# Fitting a nanobody to a Listeria primase-like DNA-binding protein

The target is a primase-like DNA-binding domain-containing protein from Listeria, and the sequence here may cover just one domain. The site combines helices and strands, with hydrophobic patches among charged side chains.

Target sequence: GLGMPKAVEKASSEYKSEMDVITAFIEDCCDVGEKQEVDVKVLYETYREWAKDNGQYLMSNTKFGKELGLKFEKKKTNSRRKYIGVALNKEYFKINMNF

Starting nanobody: EVQLVESGGGLVQPGGSLRLSCAASGFDFRLYGYAWFRQAPGKEREFVAESARPFLIDYGASVVGRFTMSRDDSKNTVYLQMNSLRAEDTAVYYCAATDNPNNMDRLKYWGQGTLVTVSS

The two are predicted to dock like this:
Amino acid sequence: GLGMPKAVEKASSEYKSEMDVITAFIEDCCDVGEKQEVDVKVLYETYREWAKDNGQYLMSNTKFGKELGLKFEKKKTNSRRKYIGVALNKEYFKINMNF
Amino acid sequence: EVQLVESGGGLVQPGGSLRLSCAASGFDFRLYGYAWFRQAPGKEREFVAESARPFLIDYGASVVGRFTMSRDDSKNTVYLQMNSLRAEDTAVYYCAATDNPNNMDRLKYWGQGTLVTVSS
Repeated sequence: GLGMPKAVEKASSEYKSEMDVITAFIEDCCDVGEKQEVDVKVLYETYREWAKDNGQYLMSNTKFGKELGLKFEKKKTNSRRKYIGVALNKEYFKINMNF
Repeated sequence: EVQLVESGGGLVQPGGSLRLSCAASGFDFRLYGYAWFRQAPGKEREFVAESARPFLIDYGASVVGRFTMSRDDSKNTVYLQMNSLRAEDTAVYYCAATDNPNNMDRLKYWGQGTLVTVSS
């Protein structure tokens, strides 16, 4: 907006860009639904591979976890952390075997 | 039909090394997640290692730094390299797999196990 400090304006632009990447990742690679779940580590490492393959912004594990946590609940079960409501779709796993 | 067959167990001295193999068949090897578990006499089954994706590998606290899990897609085989073995590593070691790597705590397929004994 008008009159914003340069540092605030840059931080706001970077946040929007990161949200755009997360949306694209979910649309490309994930199924969303109340019965979906995925291990936190599995989702992040898959995001990293996808981002590298598609020339997308590569955010840290910590930042990715914060952004995903705004969209999907995190739950700890049997020493595992999971996102609830999202999972990698099965077509993604099939495609990975056809390099 | 999914099949997992472990091999490589045996008797080894403390401080020694051993490599376990898990031959997988009946499915596209690269689509599955894999894990190693062990069960010592009188104890509950213990998590050893898992690989949800080819290069994403996690270890149990009791073995981290000593054991290395790997996968060889060309041989449809999962490995567990065990170094610096101790008496408490004595157990039957099981290979397990799932066709849904999103959830590695829900393994569907199990091998029959291979015995590792660490003794003088």

Every structure and binding effect described here is a computational prediction, not a measurement. Numbering runs sequentially along each chain, without an antibody scheme. Each mutant is made from, and compared with, the current lead, meaning the best design so far.

## CDR2 and the target's helical face

With Arg53 to Tyr in CDR2 and Asp105 to Leu in CDR3, the binder is predicted to hold the target far less firmly. In the starting design, Arg53 forms a salt bridge with target Glu49, and Asp105 with target Lys82. Removing both charges may explain the drop, but the mutant cannot be placed reliably and the two effects cannot be separated.

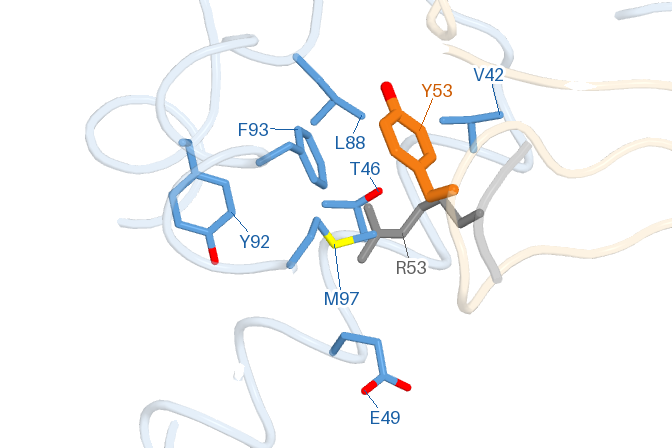
Arg53 to Tyr, with the old side chain gray, the new one orange, and target residues including Thr46, Glu49 and Phe93 blue. The close-ups each come from a single predicted structure, whose polar contacts are dashed; the text counts only contacts that most of the models share.

The modelled grip of the Ala52 to Leu mutant loosens sharply. This CDR2 alanine only grazes target Val42, and leucine yields no dependable binding arrangement. There is probably too little room for a large, branched side chain.

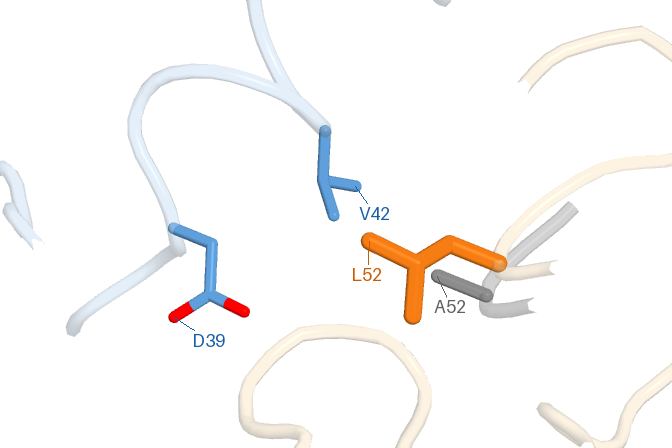
Ala52 to Leu beside target Asp39 and Val42.

Change Arg53 to His and, in CDR3, Asn103 to His, and the binder is expected to bind less readily. His53 keeps the hydrogen bond to target Thr46 but loses the Glu49 salt bridge. His103 rests against target Glu37, giving up asparagine's hydrogen bond to target Lys82. CDR1 also loses contact with target Met97, so several losses could contribute.

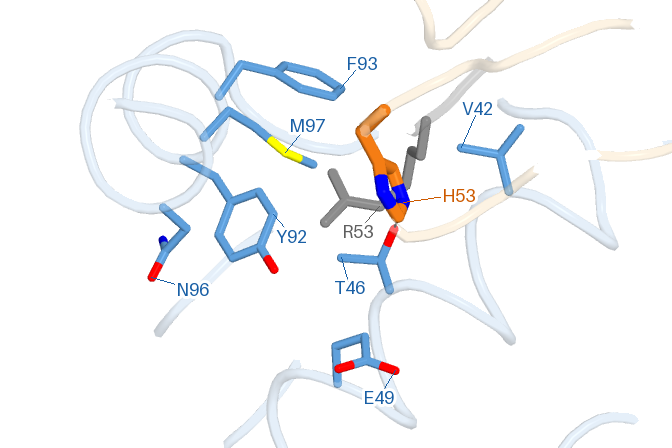
Arg53 to His near target Thr46, Glu49 and Met97.

## CDR3 and the charged strands

With Asp105 to Asn, the binder holds the target less firmly in the prediction. Asparagine hydrogen-bonds to target Arg80, but the salt bridge to target Lys82 disappears, as does the backbone hydrogen bond from binder Met104 to target Asp39. Since Asp and Asn are nearly the same size, charge looks like the important difference.

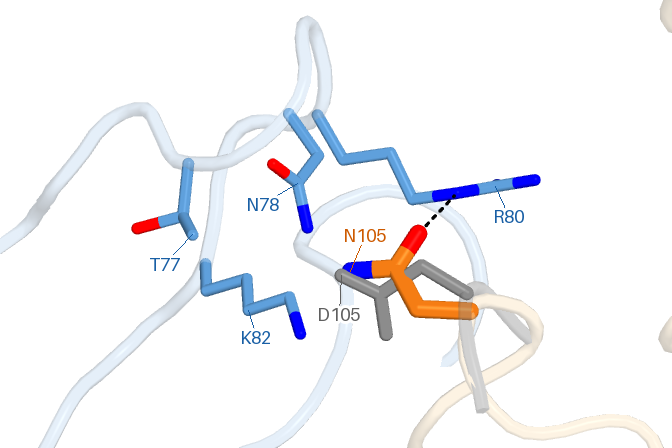
Asp105 to Asn beside target Arg80 and Lys82.

The computed grip of the Met104 to Leu mutant loosens. The backbone hydrogen bond to target Asp39 gives way to glancing contacts with Asp39 and Arg80, although binder Asp105 gains a salt bridge to that arginine. Leucine's shape may shift the loop, which is how a side-chain replacement can cost a main-chain bond.

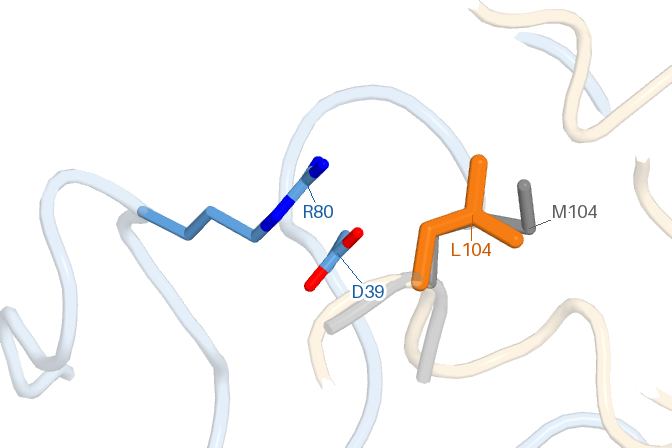
Met104 to Leu beside target Asp39 and Arg80.

## Around target Val42 and Phe93

Change Leu56 to Tyr in CDR2, and the binder is predicted to bind more readily. Both side chains lie against target Lys41, Val42 and Glu45, but a broad ring may cover that helical surface better. Nearby, binder Pro54 meets target Tyr92, and binder Arg53 trades its hydrogen bond with target Thr46 for one with the Phe93 backbone. This mutant becomes the current lead.

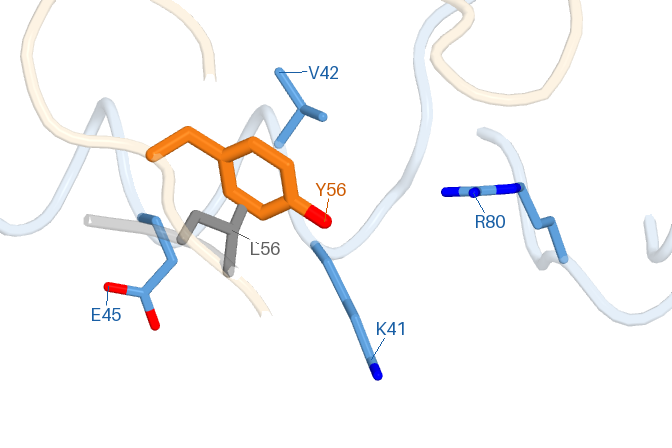
Leu56 to Tyr beside target Lys41, Val42 and Glu45.

With Pro101 to Asn in CDR3, the modelled hold is much less firm. Proline sits against target Phe93, whereas asparagine only brushes target Val42, and the new CDR2 contacts with target Tyr92 and Phe93 vanish. Proline probably offers both a nonpolar face for the aromatic ring and a restraint on loop shape.

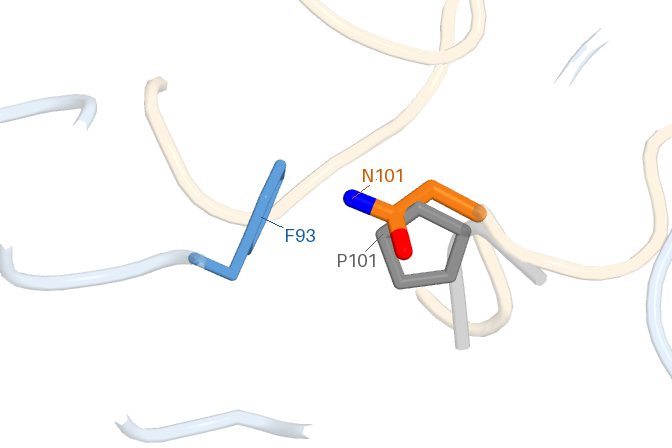
Pro101 to Asn beside target Phe93.

The predicted grip of the mutant combining Arg53 to Leu with Ile57 to Thr neither tightens nor loosens appreciably. Leu53 still touches target Phe93 but lacks arginine's hydrogen bonds to the target backbone, while neither residue at binder position 57 makes lasting contact. New nonpolar contacts, such as binder Leu31 against target Phe93, may compensate. Neither replacement is kept.

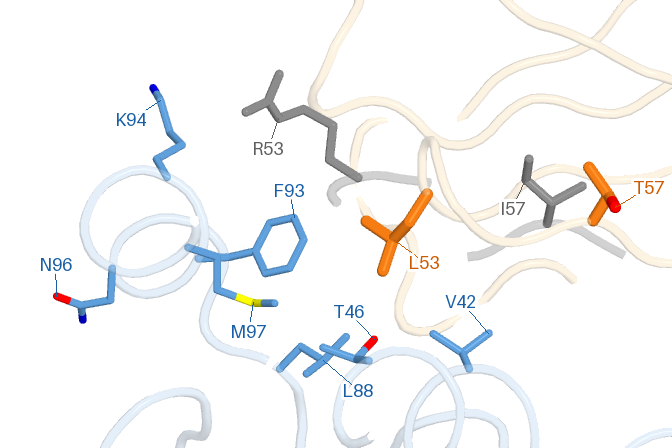
Arg53 to Leu and Ile57 to Thr, with target Val42, Phe93 and Lys94.

Change Ala52 to Ser, and the binder is expected to bind more readily. Alanine has no persistent contact in the current lead, and serine only skims target Val42 and Phe93, so direct contacts explain little. The benefit may come through CDR3, where Asn102 now reaches target Phe93, and Asn103 and Arg106 gain contacts with target Glu37. Ser52 joins Tyr56 in the current lead.

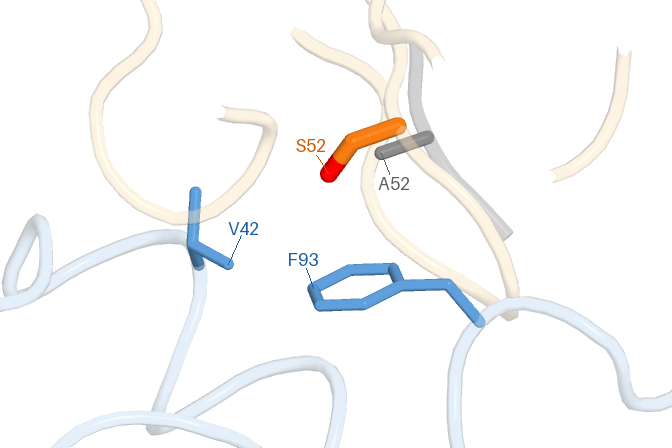
Ala52 to Ser near target Val42 and Phe93.

With Tyr56 to Asn, the binder is computed to hold the target far less firmly. Tyrosine spans target Lys41, Val42 and Glu45, while the mutant has no trustworthy placement. A short polar amide presumably cannot cover the surface that leucine or tyrosine does.

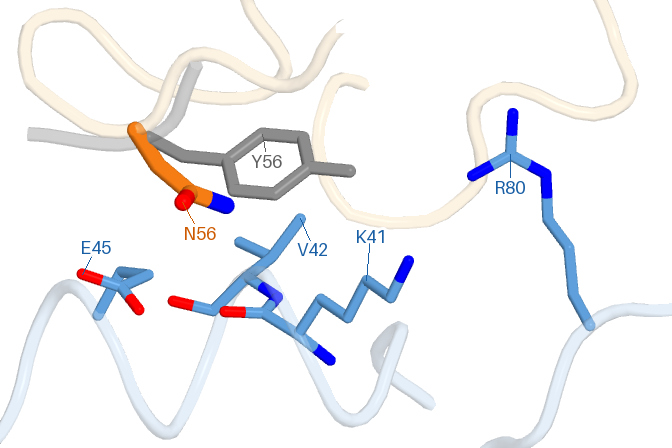
Tyr56 to Asn, overlaid on the current lead's pose, with target Lys41, Val42 and Glu45.

The predicted grip of the Arg53 to Glu mutant loosens greatly. Arginine here hydrogen-bonds to the backbone of target Phe93 and Ile95, and glutamate gives no convincing complex. Because the Leu53 mutant is tolerated, lost hydrogen bonds seem a less likely cause than a negative charge near the target's backbone carbonyls and Glu45.

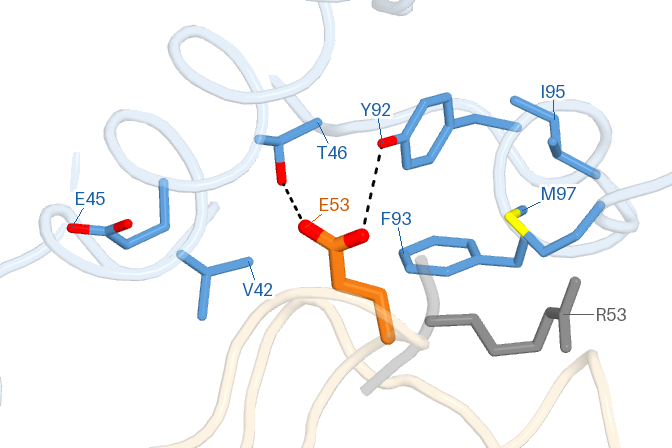
Arg53 to Glu near target Glu45, Phe93 and Ile95.

## The strands around target Val38 and Arg80

Change Asn102 to Arg in CDR3, and the binder is predicted to bind far less readily. Asparagine nestles among target Val38, Ala87, Leu88 and Phe93, hydrogen-bonding to the Leu88 backbone and pairing main chains with target Asp39. The mutant finds no reliable position, plausibly because this snug site cannot accommodate a long, charged side chain.

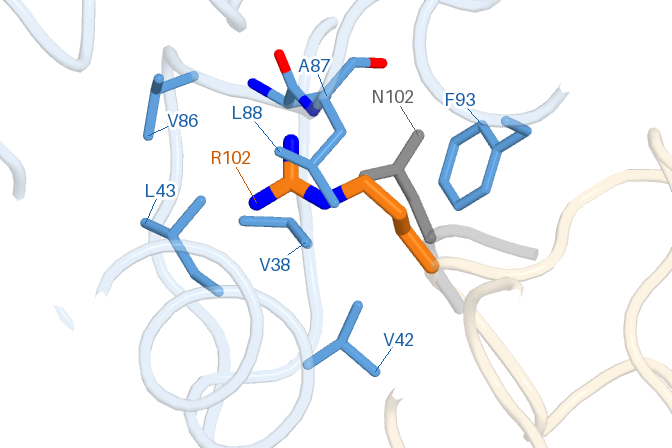
Asn102 to Arg, overlaid on the current lead's pose, with target Val38, Ala87, Leu88 and Phe93.

With Glu50 to Ser in CDR2, the modelled hold is much weaker. Glutamate forms a salt bridge with target Arg80, which serine cannot replace, and the mutant's placement is uncertain. That bridge apparently outweighs any repulsion from nearby target Asp39.

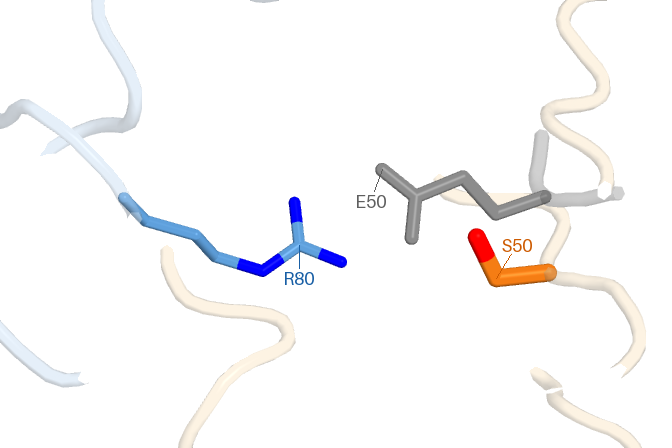
Glu50 to Ser beside target Arg80.

## The flanks at target Glu37 and Lys94

The computed grip of the mutant pairing Ser52 to Ala with Arg106 to Asn loosens sharply. Ala52 settles against target Val42, while Asn106 loses arginine's salt bridge to target Glu37. Binder Asn103 also loses its bond to the Glu37 backbone. Both replacements may contribute, since one undoes an earlier gain and the other removes a charge pair.

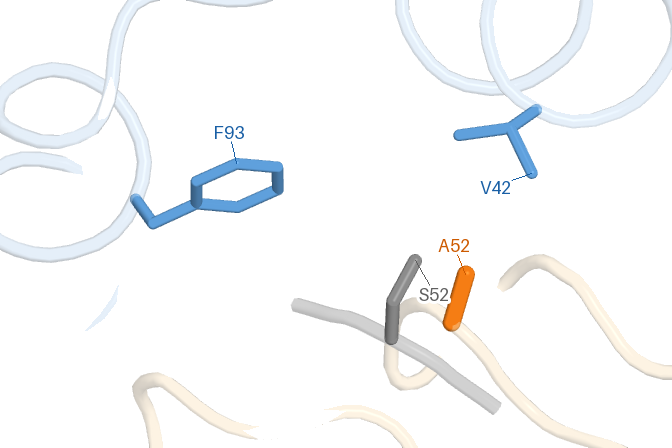
Ser52 to Ala near target Val42 and Phe93.

Change Leu31 to Gln in CDR1, and the binder is expected to bind less readily. Either side chain lies against target Lys94, so the local contact does not explain the result. The cost may be indirect, as binder Arg53 loses close contact with the target Phe93 side chain or its surroundings, and CDR3 loses contacts with target Glu37.

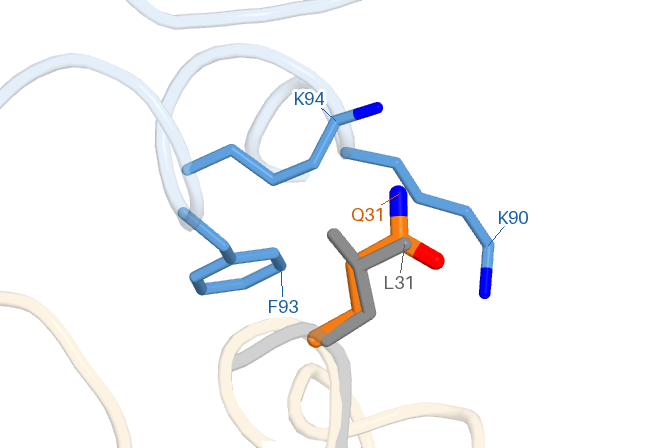
Leu31 to Gln near target Lys90, Phe93 and Lys94.

## Across the strand and helix surfaces

With Phe55 to Leu in CDR2 and Asn102 to Glu, the binder is predicted to hold the target far less firmly. Phe55 normally leans on target Glu49 and Met97, and Asn102 fills the site by target Leu88. No credible complex emerges for the mutant. Burying a charge at position 102 would fit the arginine result, though losing the ring could also matter.

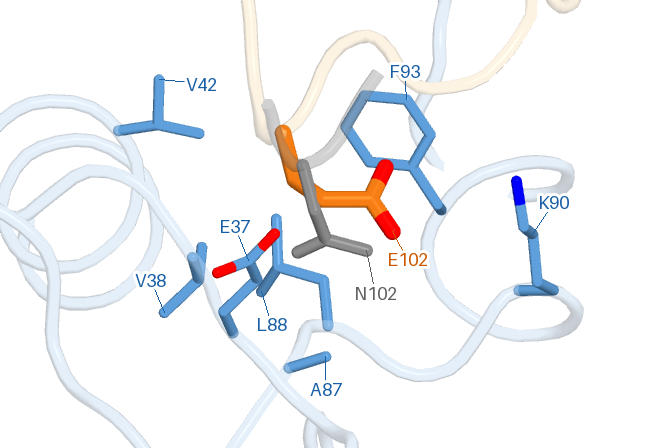
Asn102 to Glu among target Val38, Ala87, Leu88 and Phe93.

The modelled grip of the mutant with Asn103 to Leu and Met104 to Phe tightens. Leu103 exchanges hydrogen bonds for packing against target Glu37, Val38 and Lys82, a reminder that charged residues also offer hydrocarbon surface. Phe104 keeps the backbone bond to target Asp39, which Leu104 loses, and reaches target Val42. Better nonpolar coverage is a likely reason, though neither replacement can be credited alone. Both enter the current lead.

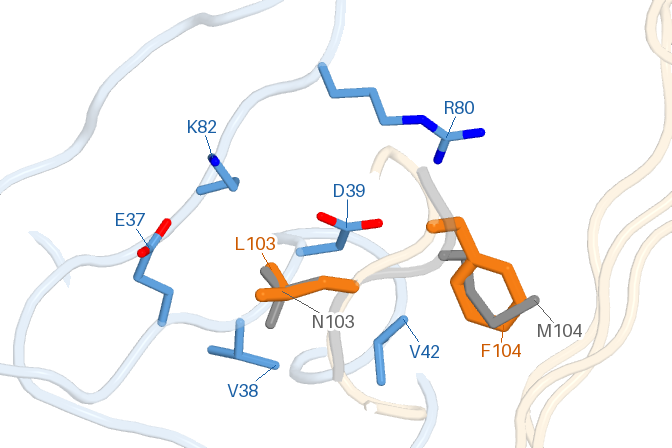
Asn103 to Leu and Met104 to Phe, with target Glu37, Val38, Asp39, Val42 and Lys82.

Change Arg30 to Pro in CDR1 and Tyr56 to Gln, and the binder is predicted to bind far less readily. Pro30 gives up arginine's contact with target Lys94 and only grazes target Met97 and Asn98. Gln56 retains target Glu45 but loses Lys41 and Val42. This echoes the Asn56 result, although proline may share responsibility. The current lead stays unchanged.

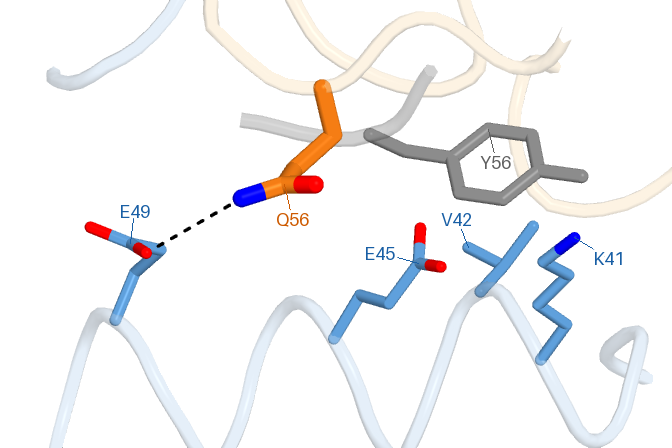
Tyr56 to Gln beside target Lys41, Val42 and Glu45.

## The whole interface

The best design carries Ala52 to Ser, Leu56 to Tyr, Asn103 to Leu and Met104 to Phe. It is predicted to bind far better than the starting nanobody, with a confidently modelled interface.

Final sequence: EVQLVESGGGLVQPGGSLRLSCAASGFDFRLYGYAWFRQAPGKEREFVAESSRPFYIDYGASVVGRFTMSRDDSKNTVYLQMNSLRAEDTAVYYCAATDNPNLFDRLKYWGQGTLVTVSS

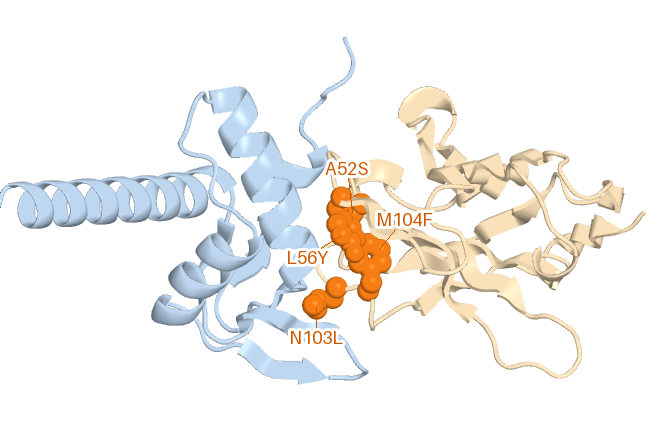
The final complex, with the target pale blue, the binder pale orange and side chains that differ from the start as orange spheres.

In CDR3, the predictions favor Pro101 against target Phe93, a compact, neutral Asn102 beside target Leu88, and the hydrophobic pair Leu103 and Phe104, with backbone bonding to target Asp39 preserved. In CDR2 they favor a small serine at 52 and an aromatic ring at 56 across target Lys41, Val42 and Glu45. In CDR1, leucine is preferred to glutamine at 31.

Around that core, they favor complementary charges: binder Glu50 with target Arg80, binder Asp105 with target Lys82 and, less certainly, binder Arg106 with target Glu37. They argue against breaking those pairs, adding bulk at binder position 52, or placing an acid at 53, a polar amide at 56 or 101, or a charged side chain at 102.